Nanobody substitutions against a Clostridium acetyltransferase

The target is an acetyltransferase from Clostridium, possibly a single domain of it. The site spans several strands, nearby loops and part of a helix.

Target sequence: MAEIKEGNHKFYIGADEDNIKAVVTYMDSGENNIILDHTFVSPELRGKNIGQQLVKRVVDFARQHNKKIIPQCWFAEEEFVSHKEYEDVWFK

Starting nanobody: QVQLQESGGGLVQAGGSLRLSCAASGSDFELIVVDWDRQAPGKQRELVATIEYGGETRYADSVKGRFTISRDNAKNTVYLQMNSLKPEDTAVYYCNALVLSSSNRFETYWGQGTQVTVSS

Residues are numbered sequentially along each chain, not by an antibody scheme. All structures and binding effects here are computed, and only experiments could confirm them. Each round alters the parent, the best design so far.

Round 1. Changing threonine 108 to serine in CDR3 ranks higher and gives a new parent. The threonine only grazes target Thr25, Asp37 and His38, whereas serine hydrogen-bonds to that aspartate. Losing the methyl group may let the hydroxyl turn toward the carboxylate.

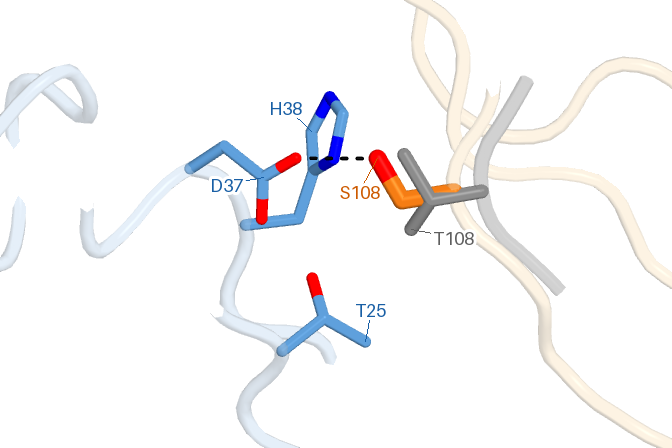
Threonine 108 (gray) to serine (orange), with target Thr25, Asp37 and His38 in blue. Here and below, any dashes link polar atoms that lie close in one sampled model; the discussion ignores those that don't recur across predictions.

Round 2. Leucine 98 to alanine in CDR3 is disfavored by the calculation. Alanine still rests against target His38, but binder Ile32 loses its contact with target Phe40. New contacts elsewhere do not compensate, suggesting that leucine's bulk helps organize this aromatic patch.

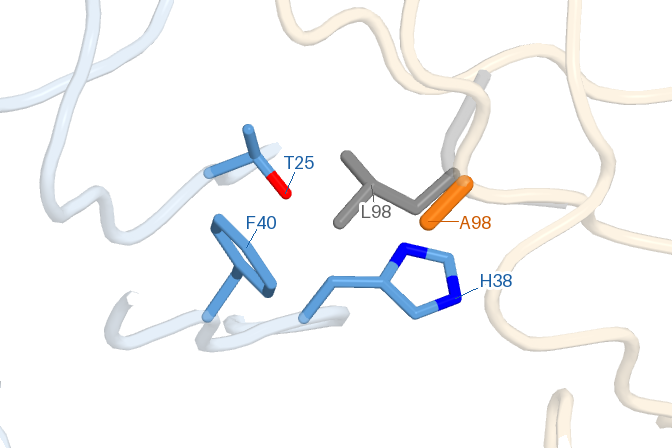
Leucine 98 to alanine, beside target Thr25, His38 and Phe40.

Round 3. With leucine 98 to isoleucine and arginine 105 to asparagine, both in CDR3, the design is far less likely to bind, by the model. In the parent, Leu98 meets target His38, and Arg105 forms salt bridges with target Glu17 and Asp18. The variant cannot be placed reliably on the target, so its contacts are unknown. Lost charge is a plausible cause, but either substitution could be responsible.

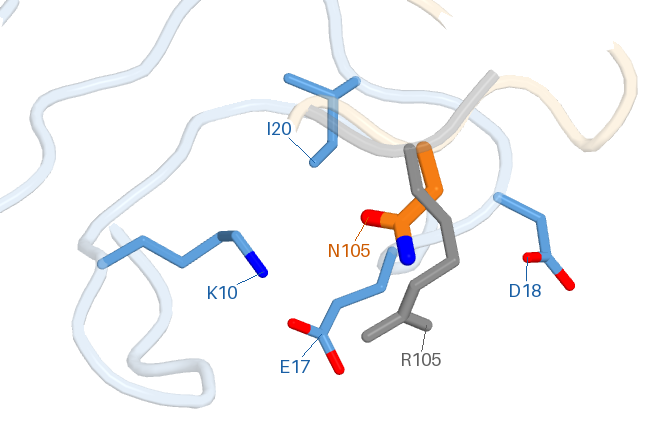
Arginine 105 to asparagine, near target Lys10, Glu17, Asp18 and Ile20.

Round 4. Arginine 58 to valine in CDR2 is expected to hurt. Both side chains lie against Trp74 on the target helix, but only arginine pairs with target Glu78. That salt bridge probably accounts for the difference.

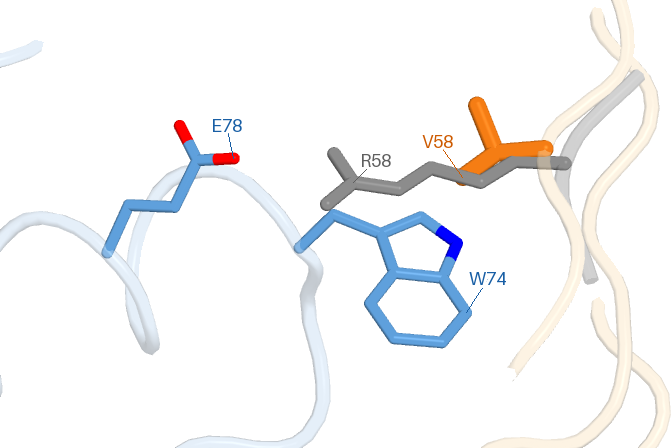
Arginine 58 to valine, with target Trp74 and Glu78.

Round 5. Valine 33 to isoleucine in CDR1, together with tyrosine 53 to valine in CDR2, is superior by the score, and both are kept. Position 33 touches target His38 before and after, while neither residue at 53 makes a lasting contact. Binder Asn104 now reaches target Asp18, and binder Gln44 leaves target Phe91. The larger isoleucine may fit the histidine more snugly, though the two effects cannot be separated.

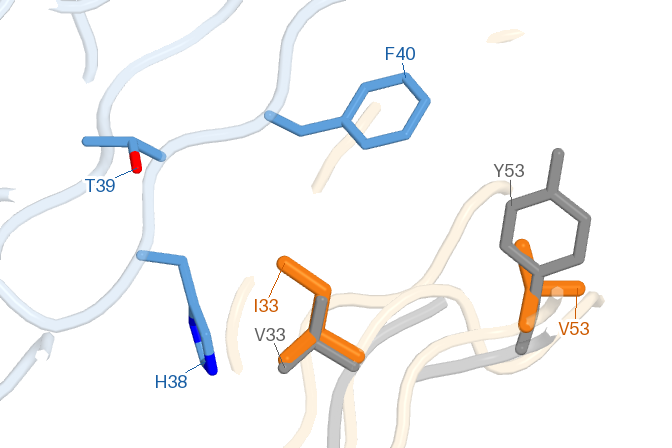
Valine 33 to isoleucine and tyrosine 53 to valine, with target His38, Thr39 and Phe40.

Round 6. Asparagine 104 to glycine and glutamate 107 to aspartate, both in CDR3, are jointly favored by the calculation and enter the parent. Position 104 trades contact with target Asp18 for a hydrogen bond between its backbone and that of target Ile20, perhaps through glycine's flexibility. The shorter Asp107 keeps the salt bridge to target Lys10 without crowding the negative charge of target Glu17. Binder Thr50 and Ser103 also gain hydrogen bonds, so no single change earns the credit.

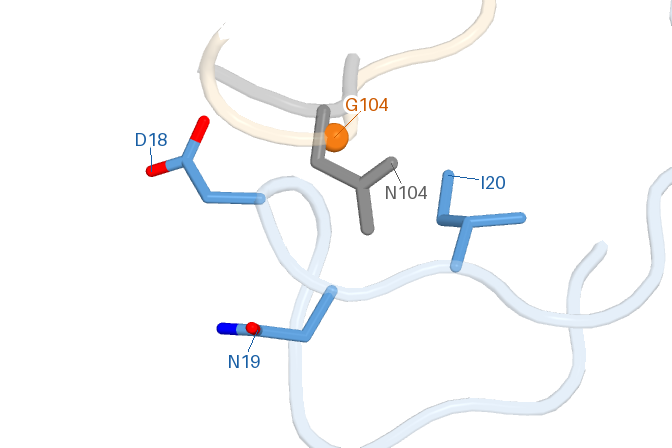
Asparagine 104 to glycine, alongside target Asp18, Asn19 and Ile20.

Round 7. Leucine 100 to valine in CDR3 is expected to help and is carried forward. Neither side chain steadily touches the target, and the hydrogen bonds from binder Thr50 and Ser103 to target Trp74 and Asp18 disappear. The contacts do not explain this gain.

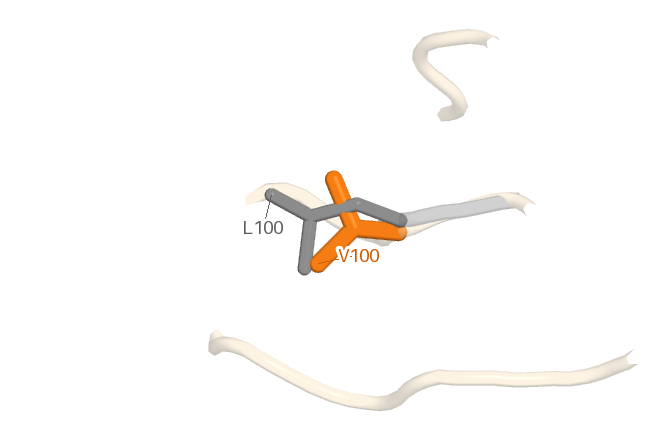
Leucine 100 to valine, with no target residue close enough to draw.

Round 8. Asparagine 96 to leucine with phenylalanine 106 to serine, both in CDR3, ranks lower. Leucine cannot supply asparagine's hydrogen bond to target Asp37, and binder Ser108 loses its own bond to that residue. Ser106 retains a backbone hydrogen bond to target Lys10 but gives up the ring's packing against target Ile20, Val23 and Phe40. Both polar and hydrophobic losses may contribute.

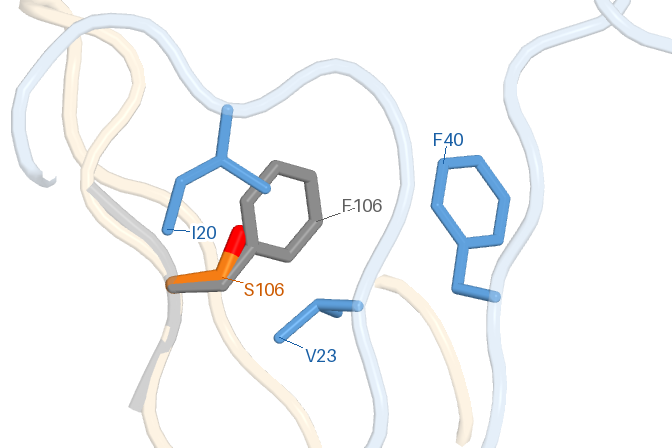
Phenylalanine 106 to serine, facing target Ile20, Val23 and Phe40.

Round 9. Returning valine 100 to leucine and serine 108 to threonine gives a design inferior by the score. Position 100 still lacks a steady contact. Ser108 hydrogen-bonds to target Asp37 and His38, whereas threonine bonds to target Thr25 and His38, and binder Asn96 also loses its bond to the aspartate. The result agrees with rounds 1 and 7, which test these positions singly.

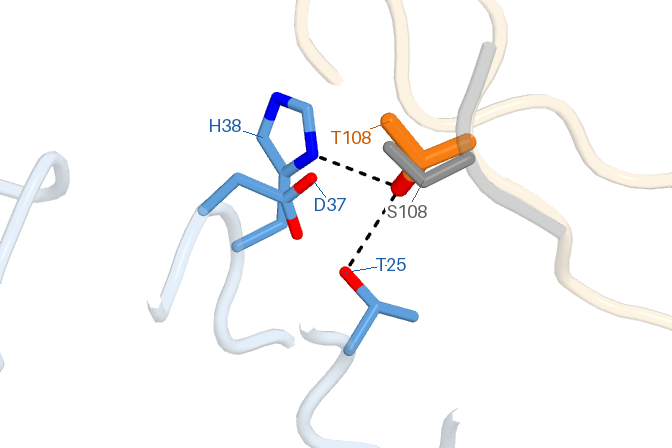
Serine 108 to threonine, with target Thr25, Asp37 and His38.

Round 10. Arginine 105 to histidine leaves the nanobody less likely to bind, by the model. Hydrogen bonds to target Asp18 and the backbone of target Glu17 replace the salt bridges to those residues. Histidine is shorter and mostly neutral, which probably suits this acidic loop less well.

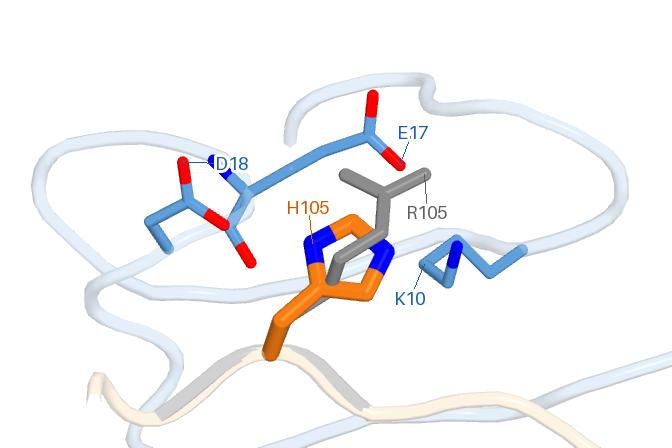
Arginine 105 to histidine, near target Lys10, Glu17 and Asp18.

Round 11. Serine 108 to proline is strongly disfavored by the calculation. Contact with target Thr25 survives, but the hydrogen bonds to target Asp37 and His38 vanish. Binder Asn96 also loses its hydrogen bond, and binder Arg105 its salt bridge to target Asp18. Proline has neither a hydroxyl nor a backbone NH, and its rigidity may distort the wider loop.

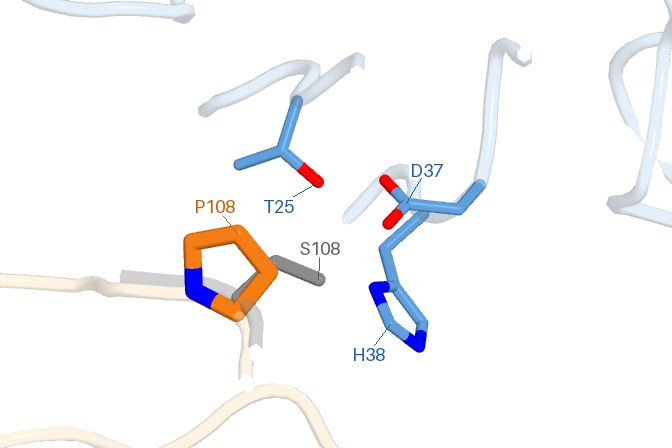
Serine 108 to proline, beside target Thr25, Asp37 and His38.

Round 12. Arginine 58 to histidine plus phenylalanine 106 to alanine is expected to hurt. Histidine stays against target Trp74 but lacks the salt bridge to target Glu78, as valine does in round 4. Alanine reaches target Ile20 but no longer target Val23 or Phe40, and the backbone bond to target Lys10 goes. Each substitution's share is unresolved.

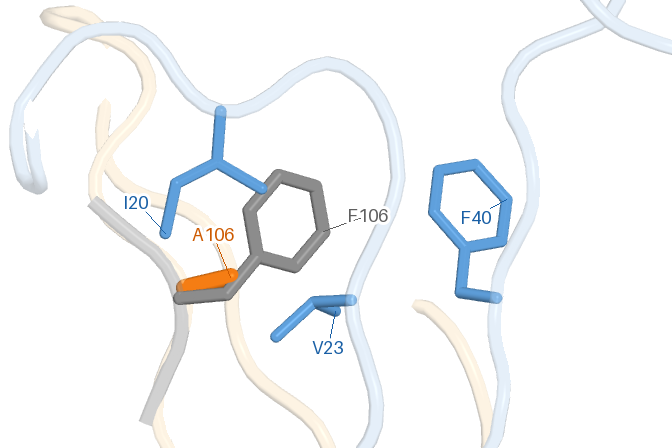
Phenylalanine 106 to alanine, with target Ile20, Val23 and Phe40.

Round 13. Asparagine 96 to aspartate ranks about the same, so the parent stays. The hydrogen bond to target Asp37 gives way to a close approach of negative charges. A new backbone hydrogen bond with target His38, and a bond from binder Ser108 to target Thr25, may offset the repulsion.

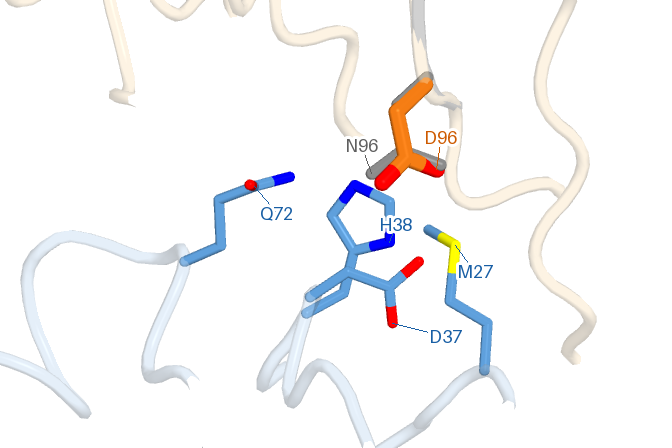
Asparagine 96 to aspartate, among target Met27, Asp37, His38 and Gln72.

Round 14. Combining isoleucine 33 to proline with aspartate 107 to glutamate is inferior by the score. Proline still touches target His38, and glutamate still pairs with target Lys10, but the longer acid again approaches target Glu17. That repulsion, or strain from proline in CDR1, could explain the drop.

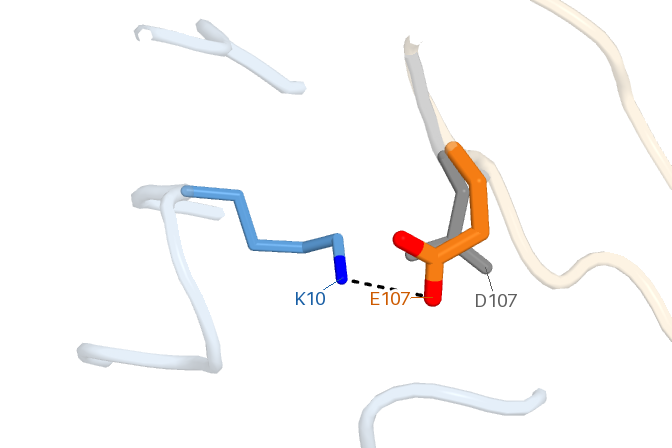
Aspartate 107 to glutamate, with target Lys10.

Round 15. Threonine 50 to serine in CDR2 makes little difference to the calculation and is not kept. Either residue sits against target Trp74, so the methyl group appears dispensable.

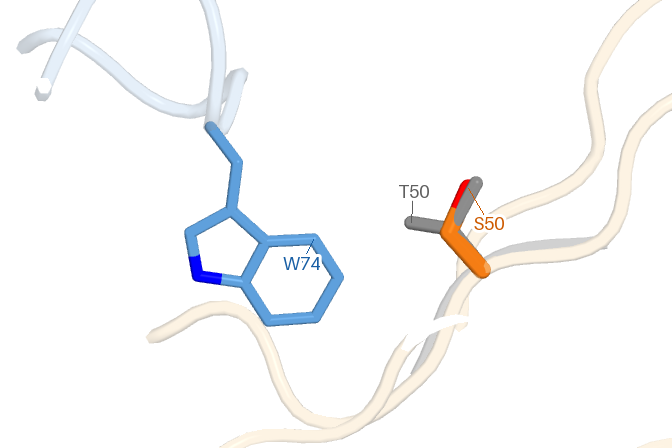
Threonine 50 to serine, beside target Trp74.

Round 16. Tyrosine 59 to arginine in CDR2 ranks roughly level with the parent, which is retained. Both residues merely brush target Trp74, probably too lightly for the change in chemistry to matter.

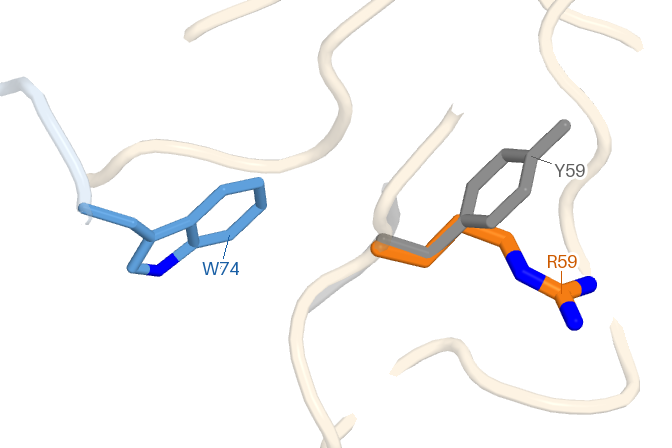
Tyrosine 59 to arginine, near target Trp74.

The best design is the parent from round 7, which ranks far higher than the start and has a confidently predicted interface. Its new residues are Ile33, Val53, Val100, Gly104, Asp107 and Ser108.

Final nanobody: QVQLQESGGGLVQAGGSLRLSCAASGSDFELIIVDWDRQAPGKQRELVATIEVGGETRYADSVKGRFTISRDNAKNTVYLQMNSLKPEDTAVYYCNALVVSSSGRFDSYWGQGTQVTVSS

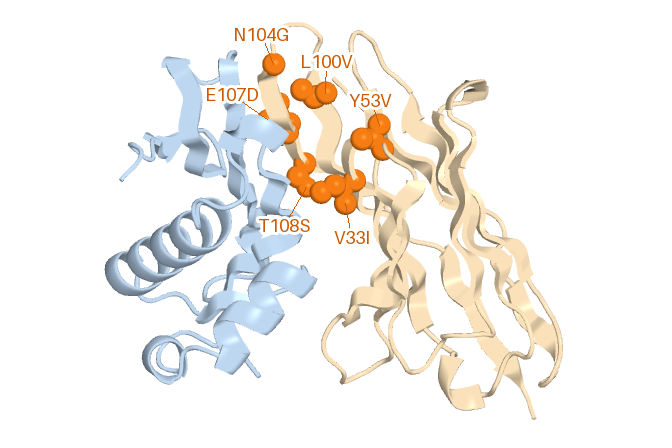
The final complex, with the target pale blue, the binder pale orange and the substituted side chains as orange spheres.

The predictions favor a binder whose CDR3 carries much of the interface. That means a small hydroxyl at 108 and a polar side chain at 96 for target Asp37 and His38, with leucine's bulk at 98. Arginines suit positions 105 and 58, facing the target's Glu17–Asp18 loop and Glu78 respectively. Evidence from paired substitutions is less certain, but points to glycine at 104, a short acid at 107 for target Lys10, isoleucine at 33, and an aromatic ring at 106 for target Ile20, Val23 and Phe40. Valine is preferred at 100 for no evident reason, while positions 50 and 59 tolerate the changes tried. The calculations argue against removing either arginine's charge, shrinking the hydrophobic side chains at 98 or 106, and especially placing proline at 108.